The site on this Alicyclobacillus NUDIX hydrolase posed a problem of mixed chemistry. Nonpolar side chains on its strands and loops lay among charged residues and exposed backbone groups, so a binder had to cover greasy surface without stranding the polar groups nearby.

The target sequence was: MLFTNGVGALQVIVNCYAPFDGGFVMLRKPRRGWWYLPGGKVEPGESWRLAAMREFTEETGLHLEDAHLRGVYEIHIAAGPEEGEKRRIIAQFVGRGASGKLRTVHREGTLAIVTKLELPRLPMDEGDRLMLLHAIAAEERGDDRVFFGSFSYDAEHRLLRHEMDPEGYPLEPLFARSQEGDVL

The starting design, a 92-residue minibinder that met the site with two helices, was: GELTPEEKRQLNEYAAYIAGLAAAFADYLERRLERARGAPASVRADIKDNAARLLRILRRIFQSIVGDFESPGSRRFRRLAQRIADLIARKD

Co-folded model of the target and the binder:
Amino acid sequence: MLFTNGVGALQVIVNCYAPFDGGFVMLRKPRRGWWYLPGGKVEPGESWRLAAMREFTEETGLHLEDAHLRGVYEIHIAAGPEEGEKRRIIAQFVGRGASGKLRTVHREGTLAIVTKLELPRLPMDEGDRLMLLHAIAAEERGDDRVFFGSFSYDAEHRLLRHEMDPEGYPLEPLFARSQEGDVL
Amino acid sequence: GELTPEEKRQLNEYAAYIAGLAAAFADYLERRLERARGAPASVRADIKDNAARLLRILRRIFQSIVGDFESPGSRRFRRLAQRIADLIARKD
Repeated sequence: MLFTNGVGALQVIVNCYAPFDGGFVMLRKPRRGWWYLPGGKVEPGESWRLAAMREFTEETGLHLEDAHLRGVYEIHIAAGPEEGEKRRIIAQFVGRGASGKLRTVHREGTLAIVTKLELPRLPMDEGDRLMLLHAIAAEERGDDRVFFGSFSYDAEHRLLRHEMDPEGYPLEPLFARSQEGDVL
Repeated sequence: GELTPEEKRQLNEYAAYIAGLAAAFADYLERRLERARGAPASVRADIKDNAARLLRILRRIFQSIVGDFESPGSRRFRRLAQRIADLIARKD
């Protein structure tokens, strides 16, 4: 990172929580067996909504009728021995009207329909889990607000602290009880 | 210090990215306000309060990453930010 010009490393990521066939769609990557919402990088000049829909369709094979902005999250990753600080912006969308035949295998991993009951035990990044839990809770309540948050990680990508806005948003008791050792 | 050509390319791309986020938000706000036509005034006020927060966050993000760097993305972001502000201020 060059202090004198203020230009730092920035990643821009979109992802999409999309109800489909009794659950929602996720991608399991084989390297660590971790689960992710479909998503990816935004192309220069591309609307973030359109990027979320494009990435979703490219990865899942499903068509979305629409997508709505759900949350905007700032990610801060501490400097390590080989790299300076990194920033990431995640714009999470909710996909509407998913249809078609779900692809079972993609270059990056395996697609599956995940249920809410499975979510507490899925291997996932903890920040990603928190964002997804809030998206599910908001959708179930009909809460259309765009949520915000910040998530701070050490250089080894362990979550150190986070803040959500709104604070203390009620999550289902099942999610809280099923996440032993996690703070909600 | 002067920006290198590579740094200018990076800022140009970052400005375009953040303008894209502003466009997604403008689309969201327009659609949300349309769906709230005829809703109680408190509901519409809540939508506008949330939108005002997002607009402040977008401006902070833009300033933090792009700063005063001028590009087509910078100009687009300012237009979209103004459009969002106008939607928030508009009397229903």

All structures, and all gains or losses in binding, were computed rather than measured. Each round was compared with the reference, the best design up to that point.

## Round 1: positions 28 and 50

Changing Tyr28 to Ala and Asn50 to Asp was predicted to diminish binding greatly. On the first helix, Tyr28 had touched target Val146 and hydrogen-bonded to the Asp144 backbone; alanine did neither. On the second, Asp50 stayed against target Arg145 but lost asparagine's bond to the Val146 backbone. The penalty could not be assigned to either edit alone, and both were dropped.

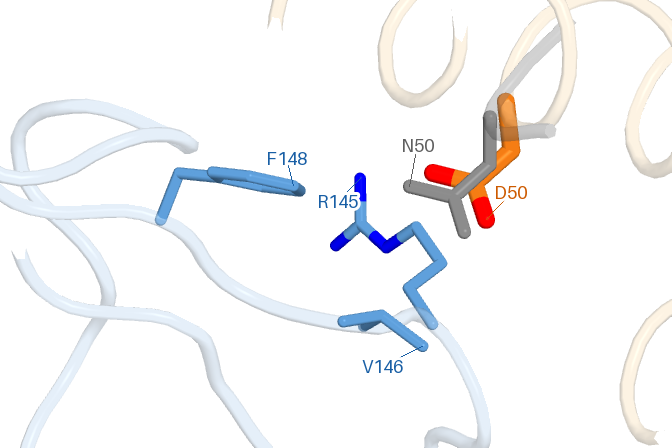
Asn50 to Asp is shown with the old side chain in gray, the new in orange, and target Arg145, Val146 and Phe148 in blue. Dashes in these pictures mark polar contacts in a single prediction; some don't hold up in repeat predictions, and the text doesn't count them.

## Round 2: positions 7 and 10

With Glu7 to His and Gln10 to Phe, predicted binding was far weaker. Early in the first helix, Glu7 had rested against target Asn5 and Val7, while Gln10 grazed Val7. The rejected variant could not be placed reliably on the target, leaving the cause unclear.

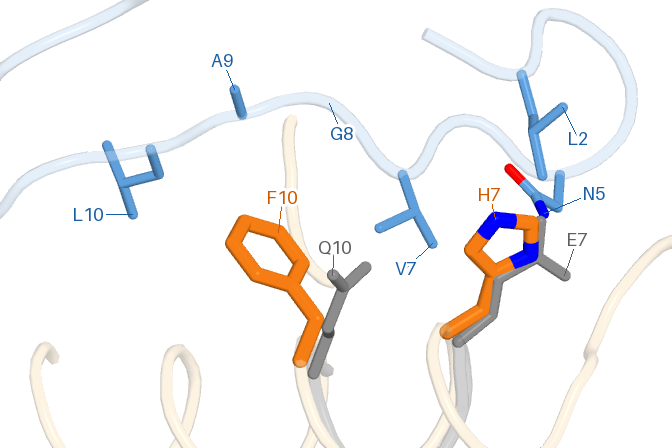
Glu7 to His and Gln10 to Phe are overlaid on the earlier pose, near target Asn5 and Val7.

## Round 3: position 53

Arg53 to Met was computed to be highly unfavorable and was discarded. The arginine, on the second helix, had formed a salt bridge with target Asp165, which uncharged methionine could not supply. That loss was a plausible cause, although no dependable model of the new complex emerged.

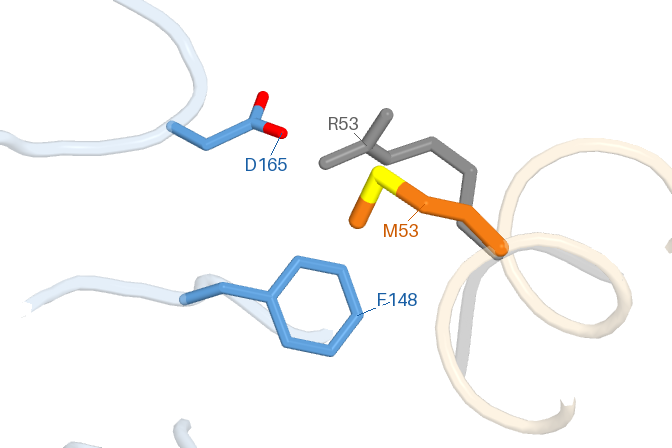
Arg53 to Met is superimposed on the earlier pose, beside target Phe148 and Asp165.

## Round 4: position 57

Ile57 to His was predicted to boost binding and entered the reference. Both side chains lay against target Phe148 from the second helix, but histidine also hydrogen-bonded to Asp165, and binder Ile61 gained contact with Phe148. A flat, polar ring probably suited this boundary between aromatic and acidic surface.

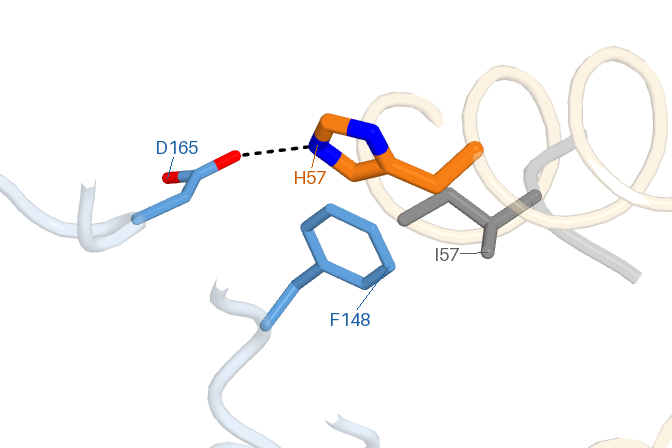
Ile57 to His appears with target Phe148 and Asp165.

## Round 5: positions 28 and 31

The variant combining Tyr28 to Ser with Arg31 to Glu was expected to be a stronger binder and became the reference. Ser28 only brushed target Leu69 and Val146, while binder Arg32 took over tyrosine's bond to the Asp144 backbone and lost its own salt bridge there. Arg31 had sat near target Arg49, whereas Glu31 lightly touched His68. Relief of repulsion between the arginines may have helped, but neither edit was tested alone.

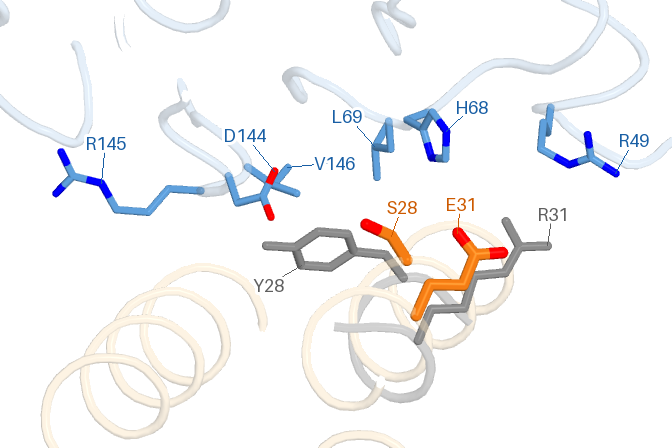
Tyr28 to Ser and Arg31 to Glu are drawn with target Arg49, His68, Leu69, Asp144 and Val146.

## Round 6: position 6

Glu6 to Pro left predicted binding essentially unchanged and was not kept. Neither residue engaged the target steadily, although binder Glu7 gained contact with target Phe3. Proline is often tolerated in a helix's first turn, which may explain the result.

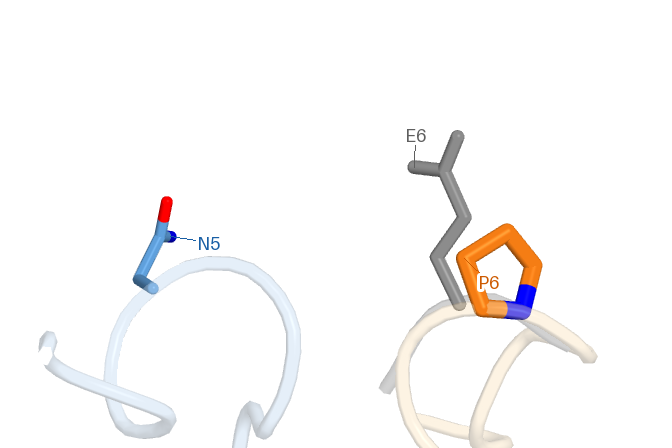
Glu6 to Pro is shown with target Asn5.

## Round 7: position 35

Arg35 to Ser was computed to be neutral, so the arginine stayed. Its salt bridge from the first helix to target Asp144 vanished without replacement, suggesting that this ion pair contributed little.

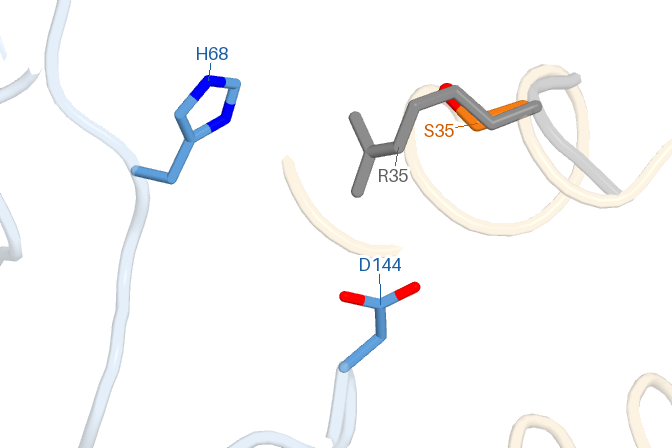
Arg35 to Ser appears alongside target His68 and Asp144.

## Round 8: position 10

Predicted binding held steady with Gln10 to Glu, which was not adopted. Glutamine had skimmed target Asn5 and Val7; the similarly sized glutamate settled against Val7 but gained no charged partner.

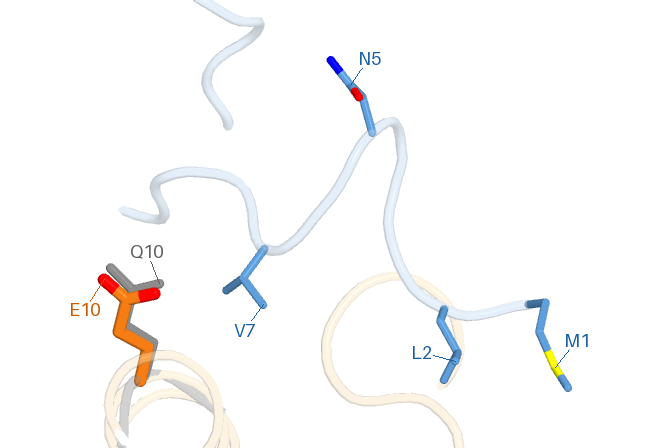
Gln10 to Glu is drawn near target Asn5 and Val7.

## Round 9: positions 10 and 61

Together, Gln10 to Ser and Ile61 to Tyr were computed to be unfavorable, and the reference stood. Serine lost glutamine's light contacts. On the second helix, Tyr61 exchanged contact with target Phe148 for Leu10, Glu74 and Ile89, and hydrogen-bonded to the Arg88 backbone. These added contacts did not explain the decline. Fitting the larger ring may have carried a cost, but the edits were not separated.

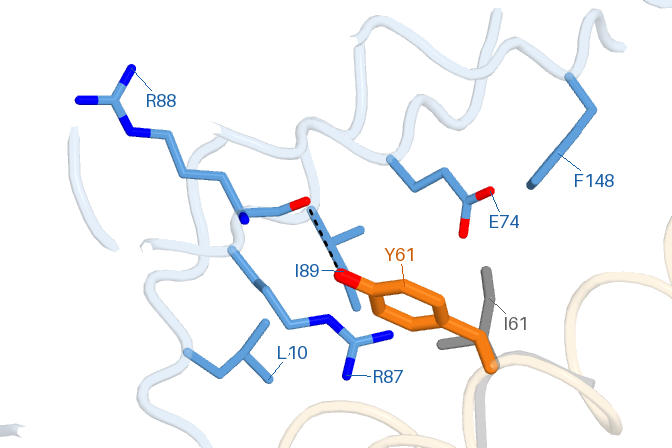
Ile61 to Tyr is shown among target Leu10, Glu74, Arg88, Ile89 and Phe148.

## Round 10: position 54

Predicted binding was stronger after Leu54 to Gly, which was carried forward. Leucine had covered target Val146 and Phe148, whereas glycine scarcely reached Phe148. Binder Phe25 and Leu58 now met that ring, while Ile61 left it and Arg32 lost its bond to the target backbone. Although glycine usually destabilizes a helix, removing bulk here may have let neighboring side chains fit better.

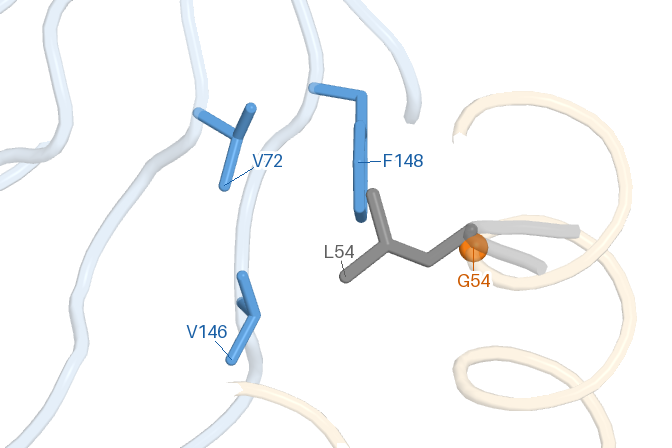
Leu54 to Gly appears with target Val72, Val146 and Phe148.

## Round 11: position 11

Leu11 to Lys was predicted to have little effect on binding and was set aside. Lysine gave up leucine's contact with target Val7, so this nonpolar pairing on the first helix seemed dispensable.

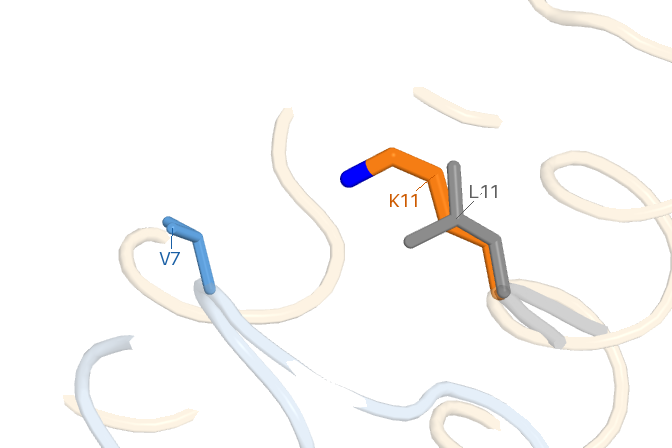
Leu11 to Lys is drawn beside target Val7.

## Round 12: positions 17 and 50

A design bearing Tyr17 to Leu and Asn50 to Asp was expected to bind about as well as the reference, which was retained. Leu17 preserved the packing against target Val12 and Val42 and the main-chain bond to Trp48, but lost tyrosine's bond to the Val42 backbone. Asp50 traded the bond to target Val146 for a salt bridge with Arg145, and binder Arg32 regained polar contacts with Asp144. Gains may have offset losses; Asp50, also present in round 1, was evidently tolerable in this setting.

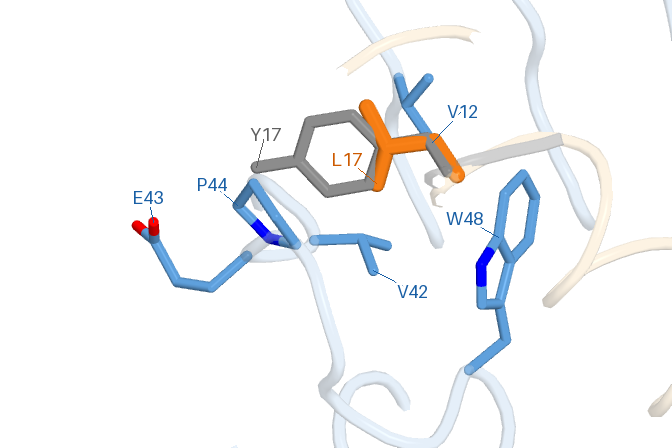
Tyr17 to Leu is shown with target Val12, Val42 and Trp48.

## Round 13: positions 3 and 64

Leu3 to Ala with Ser64 to Asp made no appreciable difference to predicted binding, and neither was kept. Binder position 3, in a loop, had no lasting target contact either way. On the second helix, Asp64 lost serine's hydrogen bond to target Arg87 and lay near the like-charged Glu74. The contacts did not explain why this was tolerated.

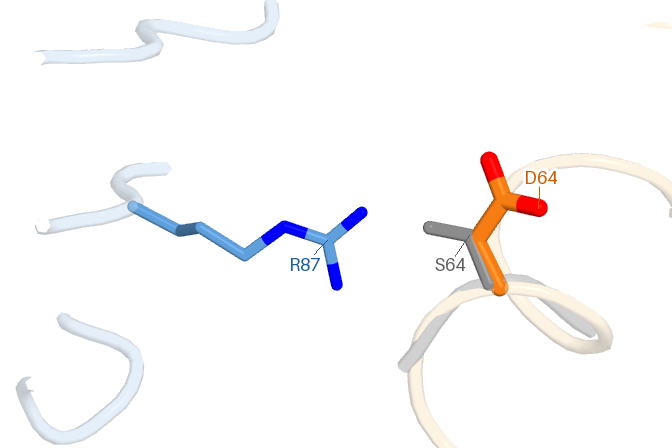
Ser64 to Asp appears next to target Arg87.

## Round 14: position 7

Glu7 to Lys was computed to be roughly neutral and was not taken forward. Contacts with target Phe3 and Val7 disappeared, as did that between binder Leu11 and Val7. Losing Glu7's contacts therefore seemed insufficient to explain round 2.

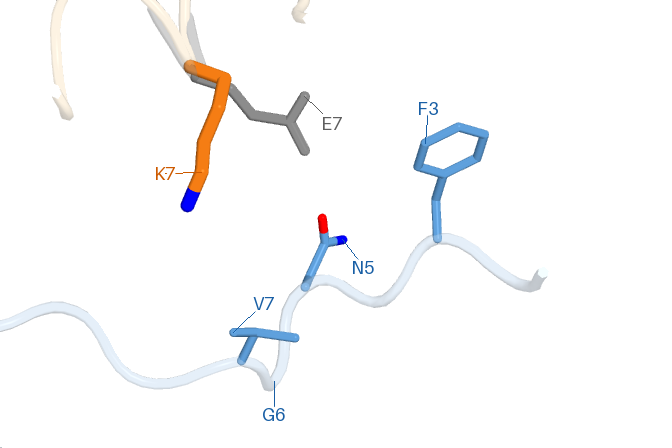
Glu7 to Lys is drawn with target Phe3, Asn5 and Val7.

## Round 15: position 24

After Ala24 to Val, predicted binding was much the same, and alanine remained. From the first helix, alanine had just reached target Trp48 and Leu69. Valine pressed against Leu69 and Phe93, but binder Ser28 lost contact with Leu69, perhaps cancelling the benefit.

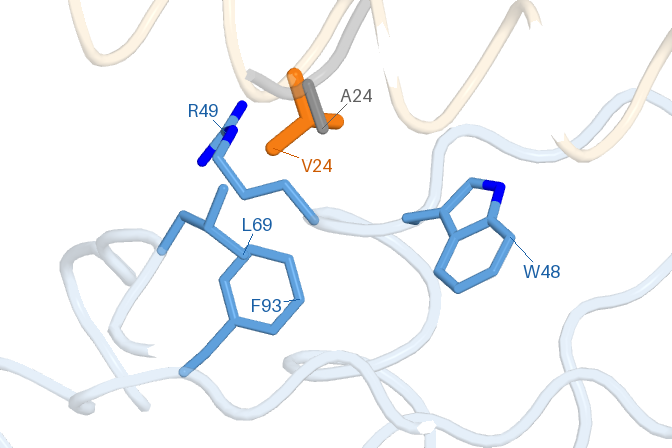
Ala24 to Val is shown among target Trp48, Leu69 and Phe93.

## The design and its site

The best design carried Tyr28 to Ser, Arg31 to Glu, Leu54 to Gly and Ile57 to His. Its interface was modelled with confidence, and it was expected to be a far stronger binder than the start.

Its sequence was: GELTPEEKRQLNEYAAYIAGLAAAFADSLEERLERARGAPASVRADIKDNAARGLRHLRRIFQSIVGDFESPGSRRFRRLAQRIADLIARKD

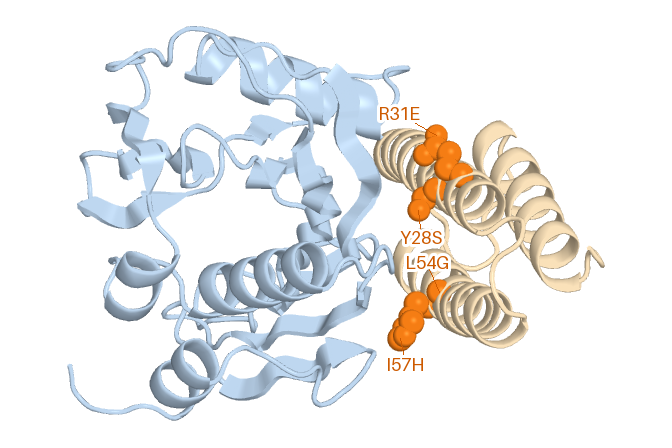
The whole complex is shown with the target in pale blue, the binder in pale orange and the changed side chains as orange spheres.

The predictions most clearly favored a close match around target Phe148 and Asp165: a positive charge at binder position 53, a hydrogen-bonding ring at 57, and minimal bulk at 54, with nonpolar Phe25 and Leu58 against the target's ring. They also favored a small residue at 28 paired with an acidic one at 31. Binder Tyr14, Leu21 and Ile65 covered further nonpolar surface, and Arg60 paired with target Glu74, although these positions went untested.

Binder positions 3, 6, 7, 10, 11, 17, 24, 35 and 64 each tolerated a substitution without predicted gain. The predictions argued against methionine at 53 and against three pairs: Ala28 with Asp50, His7 with Phe10, and Ser10 with Tyr61. Overall, they favored side chains matched in size and polarity to the local surface over those that merely added contacts.